# Fitting a helical minibinder to an endonuclease

A leucine stands out on one face of this endonuclease, a lone large hydrophobic side chain in a patch otherwise dominated by serines, aspartates, lysines and arginines. That patch, mostly loops, was the site for a 79-residue minibinder.

Target sequence: MKWHVYMLRCSDDTIYTGITTDLNRRVEEHNSSLKGAKYTRTRRPTELIYSEQHEDKSSASKREHEIKKFSRVQKLGLLK

Starting binder: SEDLSEEEIEEMKRDYQSFLQEHARKIARLKRALRRADGEDAEEIREELERRQKGFRANKRFYRQFLEHVREQRRRRAQ

Computed backbone of the complex, before any changes:
Amino acid sequence: MKWHVYMLRCSDDTIYTGITTDLNRRVEEHNSSLKGAKYTRTRRPTELIYSEQHEDKSSASKREHEIKKFSRVQKLGLLK
Amino acid sequence: SEDLSEEEIEEMKRDYQSFLQEHARKIARLKRALRRADGEDAEEIREELERRQKGFRANKRFYRQFLEHVREQRRRRAQ
């Protein structure tokens, strides 16, 4: 099962990082439901700006934690 | 949709209210800055202003939906 590590740009110009098995569903949840993350619920709309695929949850989770330690400049450096 | 604890409800109310106030203040600042800006600076301000206005409107809608959810939850618990 494929896992995605992704970044959203929020309406206050901050960046959220997460993981999911279904990128489209998760982005929709972030923008329209109480199932969205606490952080993004009050910062809608959010825009998907980055994603990368991983073969399993462990690999995706490690990458997520790594990206969360990045500075804003480093996070934006992942784009293209 | 999951039931929320009273602590979660209060935290979410504070978060929504705080964020709406922050957005309103930032929107006002951006509008003032736009009046003084030109060229590329003005375009960057317009883009941020549009994003923040969309966020303000969306957050007002979701705050109302959140309050409705709380009201429905309390009705179920009163039965």
């Amino acid at each position: 099962m494929k896992w995605h590590v992704y970044m959203l740009r929020c309406s206050d110009d901050t960046i959220y990082t997460g993981i999911t098995t279904d990128l489209n569903r998760r982005v929709e949840e972030h923008n329209s439901s109480l199932k969205g993350a606490k952080y993004t619920r009050t910062r809608r709309p959010t825009e998907l700006i980055y994603s990368e695929q991983h073969e399993d949850k462990s690999s995706a989770s490690k990458r997520e934690h790594e990206i969360k330690k990045f500075s804003r400049v480093q996070k934006l450096g992942l784009l293209k | 949709s999951e039931d929320l604890s009273e602590e979660e409800i209060e935290e979410m109310k504070r978060d929504y209210q705080s964020f709406l106030q922050e957005h309103a203040r930032k929107i006002a600042r951006l509008k003032r800055a736009l009046r003084r800006a030109d060229g590329e600076d003005a375009e960057e301000i317009r883009e941020e202003l549009e994003r923040r206005q969309k966020g303000f409107r969306a957050n007002k809608r979701f705050y109302r939906q959140f309050l409705e959810h709380v009201r429905e939850q309390r009705r179920r618990r009163a039965q």

Every structure and outcome here was computed, and nothing was measured in an assay. A script chose the swaps, and each mutant was built on and compared with the incumbent, the best design up to that point. The starting binder could not be placed on the target with confidence.

## 1. Y16V+F19Y+R51Q

With Y16V+F19Y+R51Q, computed binding went down. In the binder's first helix, one aromatic ring gave way to valine and another gained a hydroxyl, while the second helix lost a positive charge. Neither design had a reliable placement, so there were no contacts to explain the drop. The starting binder remained the incumbent.

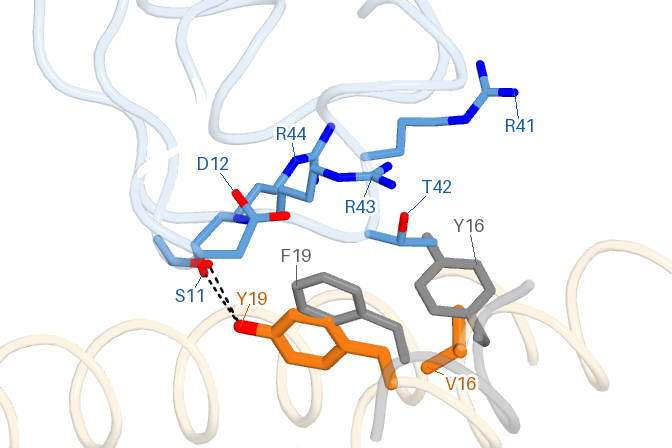
F19Y and Y16V near target Ser11, Asp12 and Arg41 to Arg44, with old side chains gray, new ones orange and target residues blue. Throughout, dashed lines are the polar contacts of just the one model drawn; some don't hold up in repeat predictions, and the text doesn't count them.

## 2. E11P+R52L+K54R

The predicted effect of E11P+R52L+K54R was positive, and all three swaps were carried forward. The binder now had a defined position, with Leu52, on its second helix, resting against target Asp12. Its Pro11 and Arg54 made no consistent contact with the target. Leucine was the obvious candidate for the gain, but the other swaps could have acted through the shape of the helices, and this mutant could not separate them.

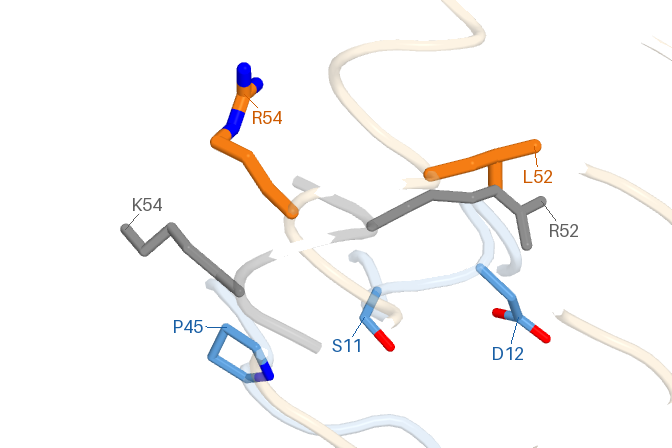
R52L and K54R, shown with target Ser11, Asp12 and Pro45.

## 3. F19A

F19A sent computed binding sharply up and became the incumbent. The phenylalanine, on the binder's first helix, had lain against target Asp12, Thr42 and Arg43. Alanine kept only the latter two, but the surroundings rearranged. Binder Glu22 formed a salt bridge with target Arg43, and binder Phe62 met target Pro45. Binder Asn59 traded a hydrogen bond to target Ser11 for one to the backbone of Thr42, while binder Glu2 lost its bonds to target Ser33 and the Lys35 backbone.

The ring had probably been propping the helices away from the target, and a methyl group let them settle.

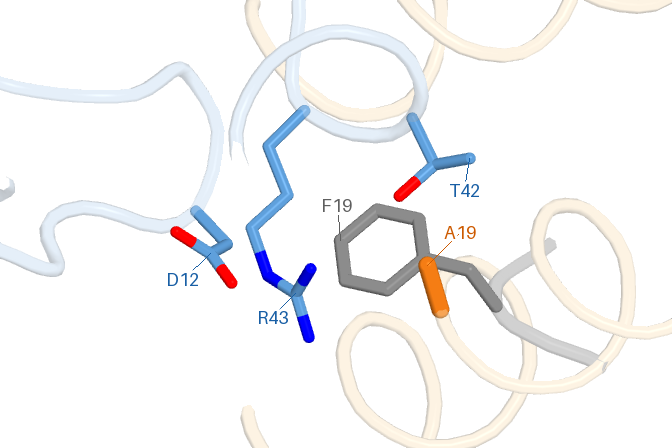
F19A beside target Asp12, Thr42 and Arg43.

## 4. E2T+K26H+E48Y

Computed binding fell steeply with E2T+K26H+E48Y, and the incumbent stayed. Binder Lys26 had reached from the first helix to hydrogen-bond with the backbone of target Asp12, whereas the shorter histidine found no lasting partner. In the binder's N-terminal loop, Thr2 only grazed target Leu34, against which the glutamate had nestled.

On the second helix, Tyr48 replaced a like-charge approach to target Asp13 with a packing contact. That looked helpful on paper, but any benefit was hidden in the combined result.

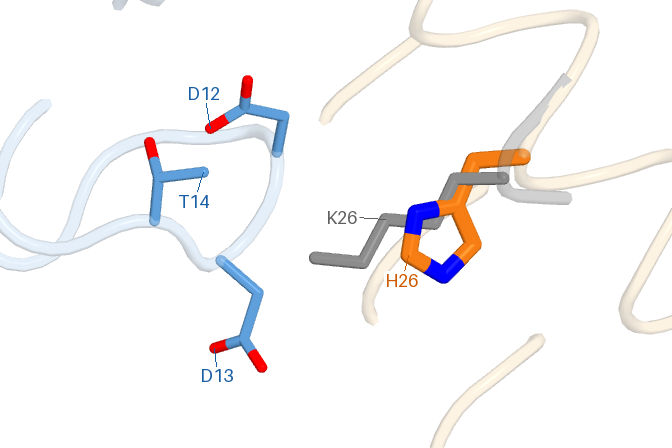
K26H with target Asp12, Asp13 and Thr14.

## 5. F62S

F62S left computed binding essentially unchanged and was not adopted. The binder's phenylalanine had covered target Arg44 and Pro45 from the second helix, and serine merely brushed Arg41 and Arg44. Binder Tyr16 also lost its hydrogen bond to the backbone of target Arg41.

Meanwhile the binder's N-terminal loop picked up hydrogen bonds, from Glu2 to target Ser33 and from the Asp3 backbone to target Lys35. These may have offset the losses. Either way, the ring was dispensable in this background.

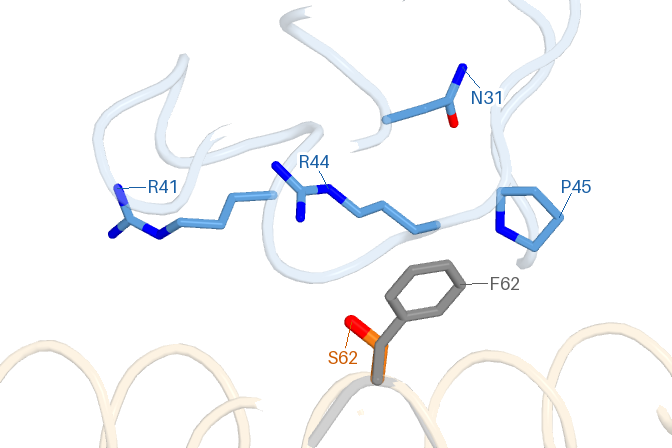
F62S among target Asn31, Arg41, Arg44 and Pro45.

## 6. N59L

N59L had a strongly negative predicted effect and was discarded. From the binder's second helix, Asn59 had hydrogen-bonded to the backbone of target Thr42 and Arg44 while lying against Arg43. Leucine is similar in size but has no polar side-chain atoms, and it only leaned on Thr42.

The first helix suffered too: binder Tyr16 and Lys26 lost their bonds to the target backbone, and binder His23 left target Asp12. The amide seemed to hold the whole binder in register.

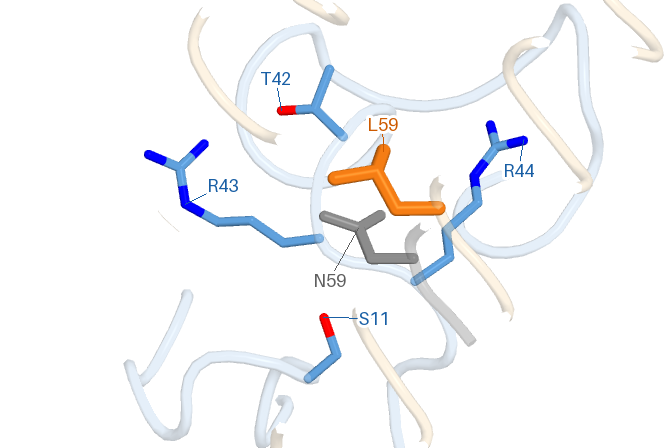
N59L facing target Ser11, Thr42, Arg43 and Arg44.

## 7. E2F

Computed binding went down with E2F, so the glutamate stayed. A phenylalanine might have seemed a natural partner for target Leu34, yet it made only glancing contact where binder Glu2 had fitted against that residue. Perhaps a flexible terminal loop could not hold the ring in place. The swap also removed an acid facing a largely basic surface.

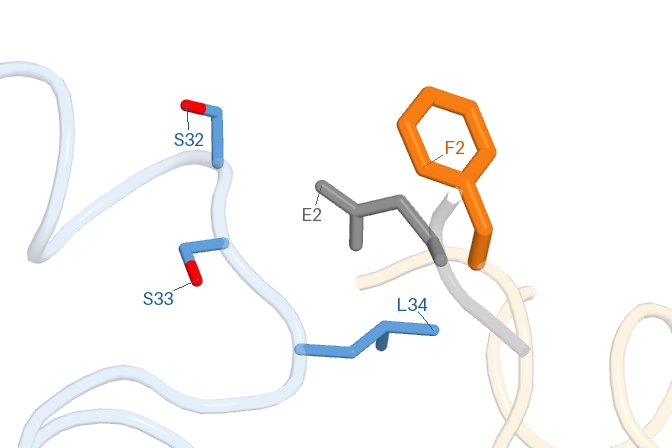
E2F next to target Ser32, Ser33 and Leu34.

## 8. E2D+L52I+N59D

E2D+L52I+N59D drove computed binding far down and was not kept. Each swap looked conservative, but each altered a contact. Binder Asp2 hardly reached target Leu34, and the β-branched Ile52 touched target Asp13 but no longer Asp12. Binder Asp59 kept a hydrogen bond to the backbone of target Arg44, but lost the one to Thr42 and bonded to Ser11 instead.

Binder Tyr16 also let go of the target's Arg41 backbone, and binder Phe62 slipped off target Pro45. The loss could not be assigned to any one swap.

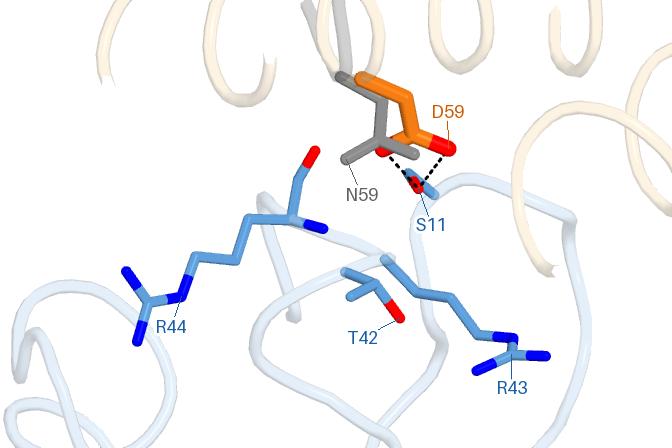
N59D with target Ser11, Thr42, Arg43 and Arg44.

## 9. D15T+Y16Q+E22V

For D15T+Y16Q+E22V the predicted effect was large and negative, and the incumbent held. The mutant could no longer be positioned reliably. In the incumbent's first helix, Asp15 had skirted target Lys38, Arg41 and Thr42, Tyr16 had bonded to the Arg41 backbone and rested on Thr42, and Glu22 had paired with Arg43. Taking two acids and a ring away from this basic stretch plausibly removed both electrostatic attraction and packing.

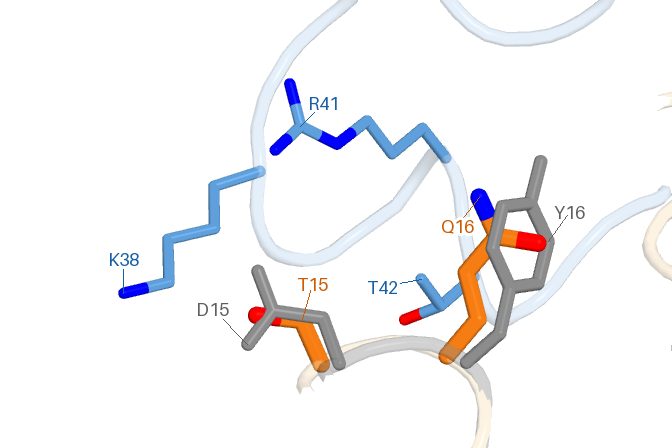
Y16Q and D15T laid onto the earlier design's pose, with target Lys38, Arg41 and Thr42.

## 10. R51H

R51H lowered computed binding and was set aside. Arg51, on the binder's second helix, had only just reached target Asp13, while histidine lay against target Arg9 and hydrogen-bonded to it. The contacts alone did not explain the drop. One possibility is that a positive charge near the target's Asp12 and Asp13 was worth more than the new bond.

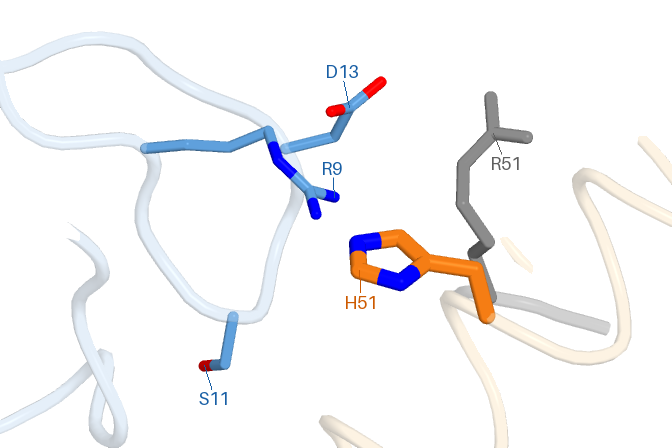
R51H near target Arg9, Ser11 and Asp13.

## 11. Y16W

Y16W raised computed binding and took over as the incumbent. The binder's tyrosine had hydrogen-bonded to the backbone of target Arg41 and touched Thr42. Tryptophan gave up that bond and spread over both residues, probably because a broad indole suits the long, flat-ended side chain of arginine.

Next door, binder Asp15 gained a salt bridge with target Lys38, and binder Glu2 now lay against target Ser33 and hydrogen-bonded to it. Some of the benefit may have come from these adjustments.

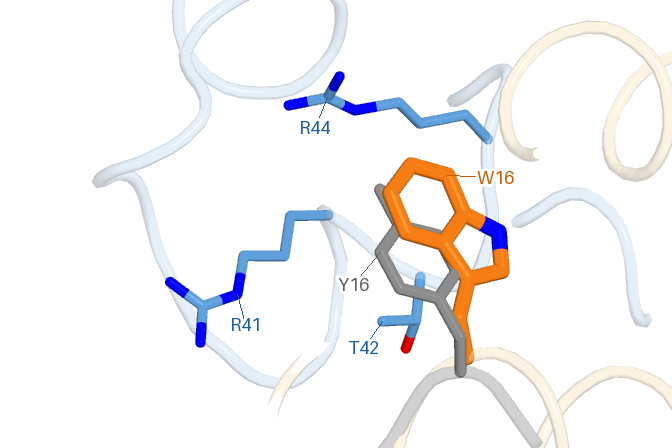
Y16W alongside target Arg41, Thr42 and Arg44.

## 12. L52R

The predicted effect of L52R, a return to the starting residue, was strongly negative, and leucine was retained. Locally the arginine looked fine, keeping the contact with target Asp12 and adding a hydrogen bond to its backbone. Binder His23 also gained a bond to target Ser11.

Farther away, however, binder Glu2, Leu4 and Ala19 lost their packing against target Ser33, Leu34 and Arg43, respectively. The longer side chain may have tilted the binder. This result also suggested that leucine had contributed to the gain in mutant 2.

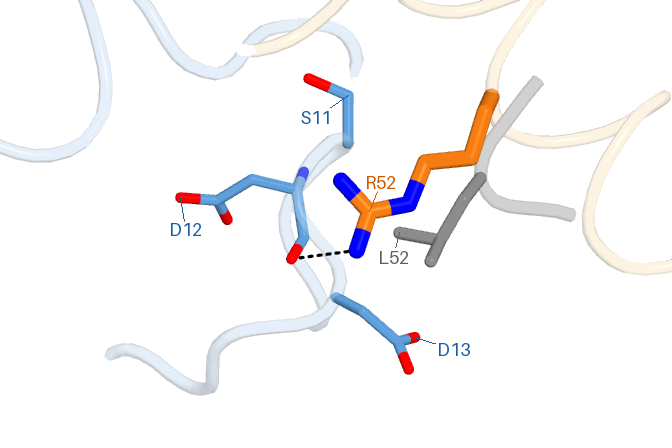
L52R with target Ser11, Asp12 and Asp13.

## 13. N59D

On its own, N59D brought computed binding down sharply and was rejected. Binder Asn59 had been bonded to the backbone of target Thr42 and Arg44, with a further main-chain bond to Arg44. The mutant adopted a different pose, in which the aspartate formed salt bridges with target Lys38 and Arg41.

Asparagine's side chain can donate hydrogen bonds to backbone carbonyls, which neither aspartate nor leucine can do. That probably explains why both fared poorly, and the new salt bridges did not compensate.

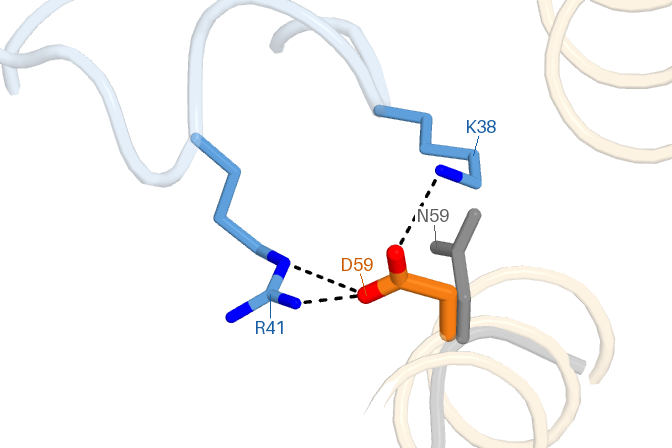
N59D with target Lys38 and Arg41, the old binder laid onto the new pose.

## 14. E2H+W16K+G55F

Computed binding dropped a long way with E2H+W16K+G55F, and none of the swaps was kept. No dependable placement remained. Binder Glu2 had bonded to target Ser33 and the Leu34 backbone, and binder Trp16 had covered target Arg41 and Thr42, where a lysine would face a like charge. Gly55, on the binder's second helix, had sat just within reach of target Ser11 and Arg44, perhaps leaving little room for a ring. Any of these changes could have been responsible.

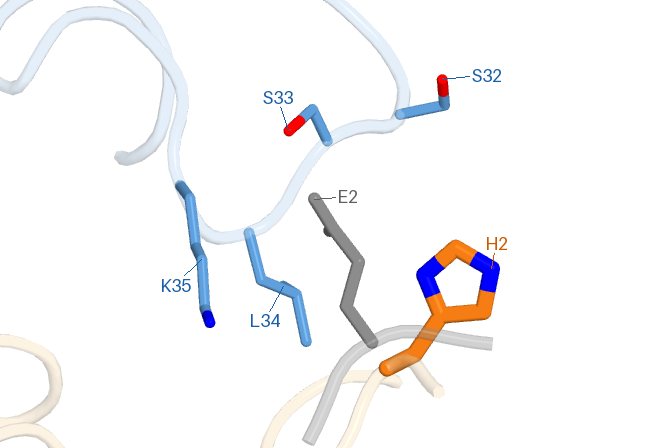
E2H laid onto the earlier design's pose, with target Ser32, Ser33, Leu34 and Lys35.

## 15. E2K+L52F+F62M

E2K+L52F+F62M had a heavily negative predicted effect, leaving the incumbent in place. The binder's position again became uncertain. Its Lys2 reversed a charge near target Lys35, Phe52 added bulk where leucine had met target Asp12, and Met62 replaced the ring over target Arg44 and Pro45. Since serine had been tolerated at binder position 62, the other swaps were the likelier causes, though neither was tested alone.

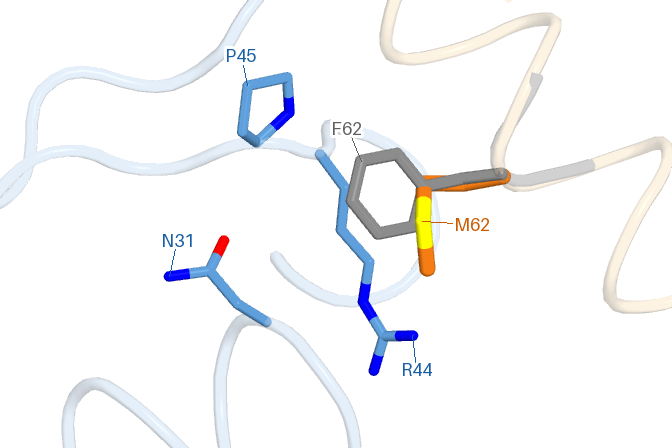
F62M laid onto the earlier design's pose, with target Asn31, Arg44 and Pro45.

## 16. D15Q

With D15Q, computed binding went far down, and the aspartate stayed. Binder Asp15 had formed a salt bridge from the first helix to target Lys38. Glutamine is longer and neutral, and with it the binder had no well-defined place on the target. That so modest a change had this effect suggested that the ion pair helped fix the binder's orientation.

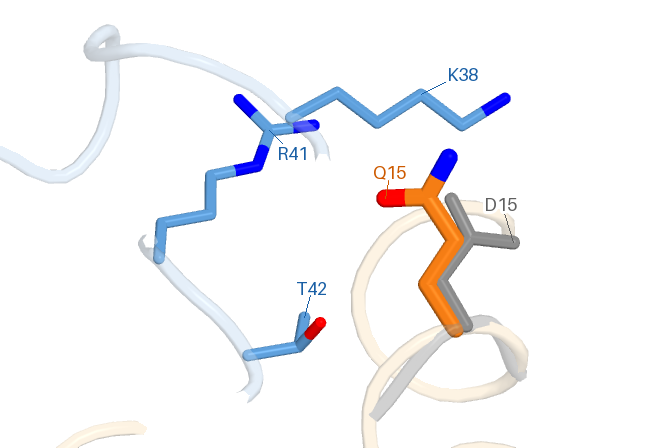
D15Q laid onto the earlier design's pose, with target Lys38, Arg41 and Thr42.

## The final design

The best design overall was mutant 11, carrying E11P+Y16W+F19A+R52L+K54R. Its computed binding was far above that of the start, and its interface was predicted with confidence.

Final binder: SEDLSEEEIEPMKRDWQSALQEHARKIARLKRALRRADGEDAEEIREELERLQRGFRANKRFYRQFLEHVREQRRRRAQ

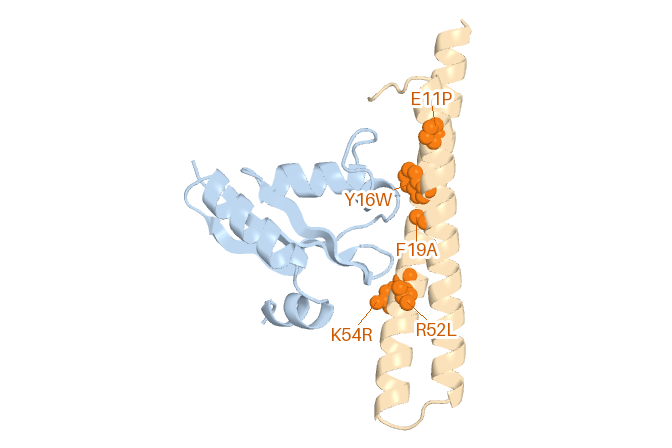
The whole final complex, with the target pale blue, the binder pale orange and the side chains that differ from the start as orange spheres.

## What this target wants

The predictions favored a close fit to the target's stretch from Arg41 to Pro45. That meant an asparagine at binder position 59 to bond with the backbone, a small residue at 19 over Thr42 and Arg43, and a broad aromatic at 16 against Arg41. Beside them, binder Asp15 supplied a negative charge for target Lys38. The ring at binder position 62 mattered little when swapped alone.

At the target's acidic Asp12 and Asp13, the models preferred leucine at binder position 52 and arginine at 51, which formed a salt bridge with Asp13 in the final complex. Binder His23 and Lys26 also engaged Asp12, though neither was tested alone. Target Leu34 was surrounded by binder Leu4, Phe66, His69 and Glu2, and every mutant that replaced this glutamate had lower computed binding.

The predictions argued against a phenylalanine at binder position 19 or 2, against leucine or aspartate at 59, against arginine at 52, and against neutralizing Asp15. A new hydrogen bond or salt bridge did not raise computed binding when it came at the cost of the binder's overall seating.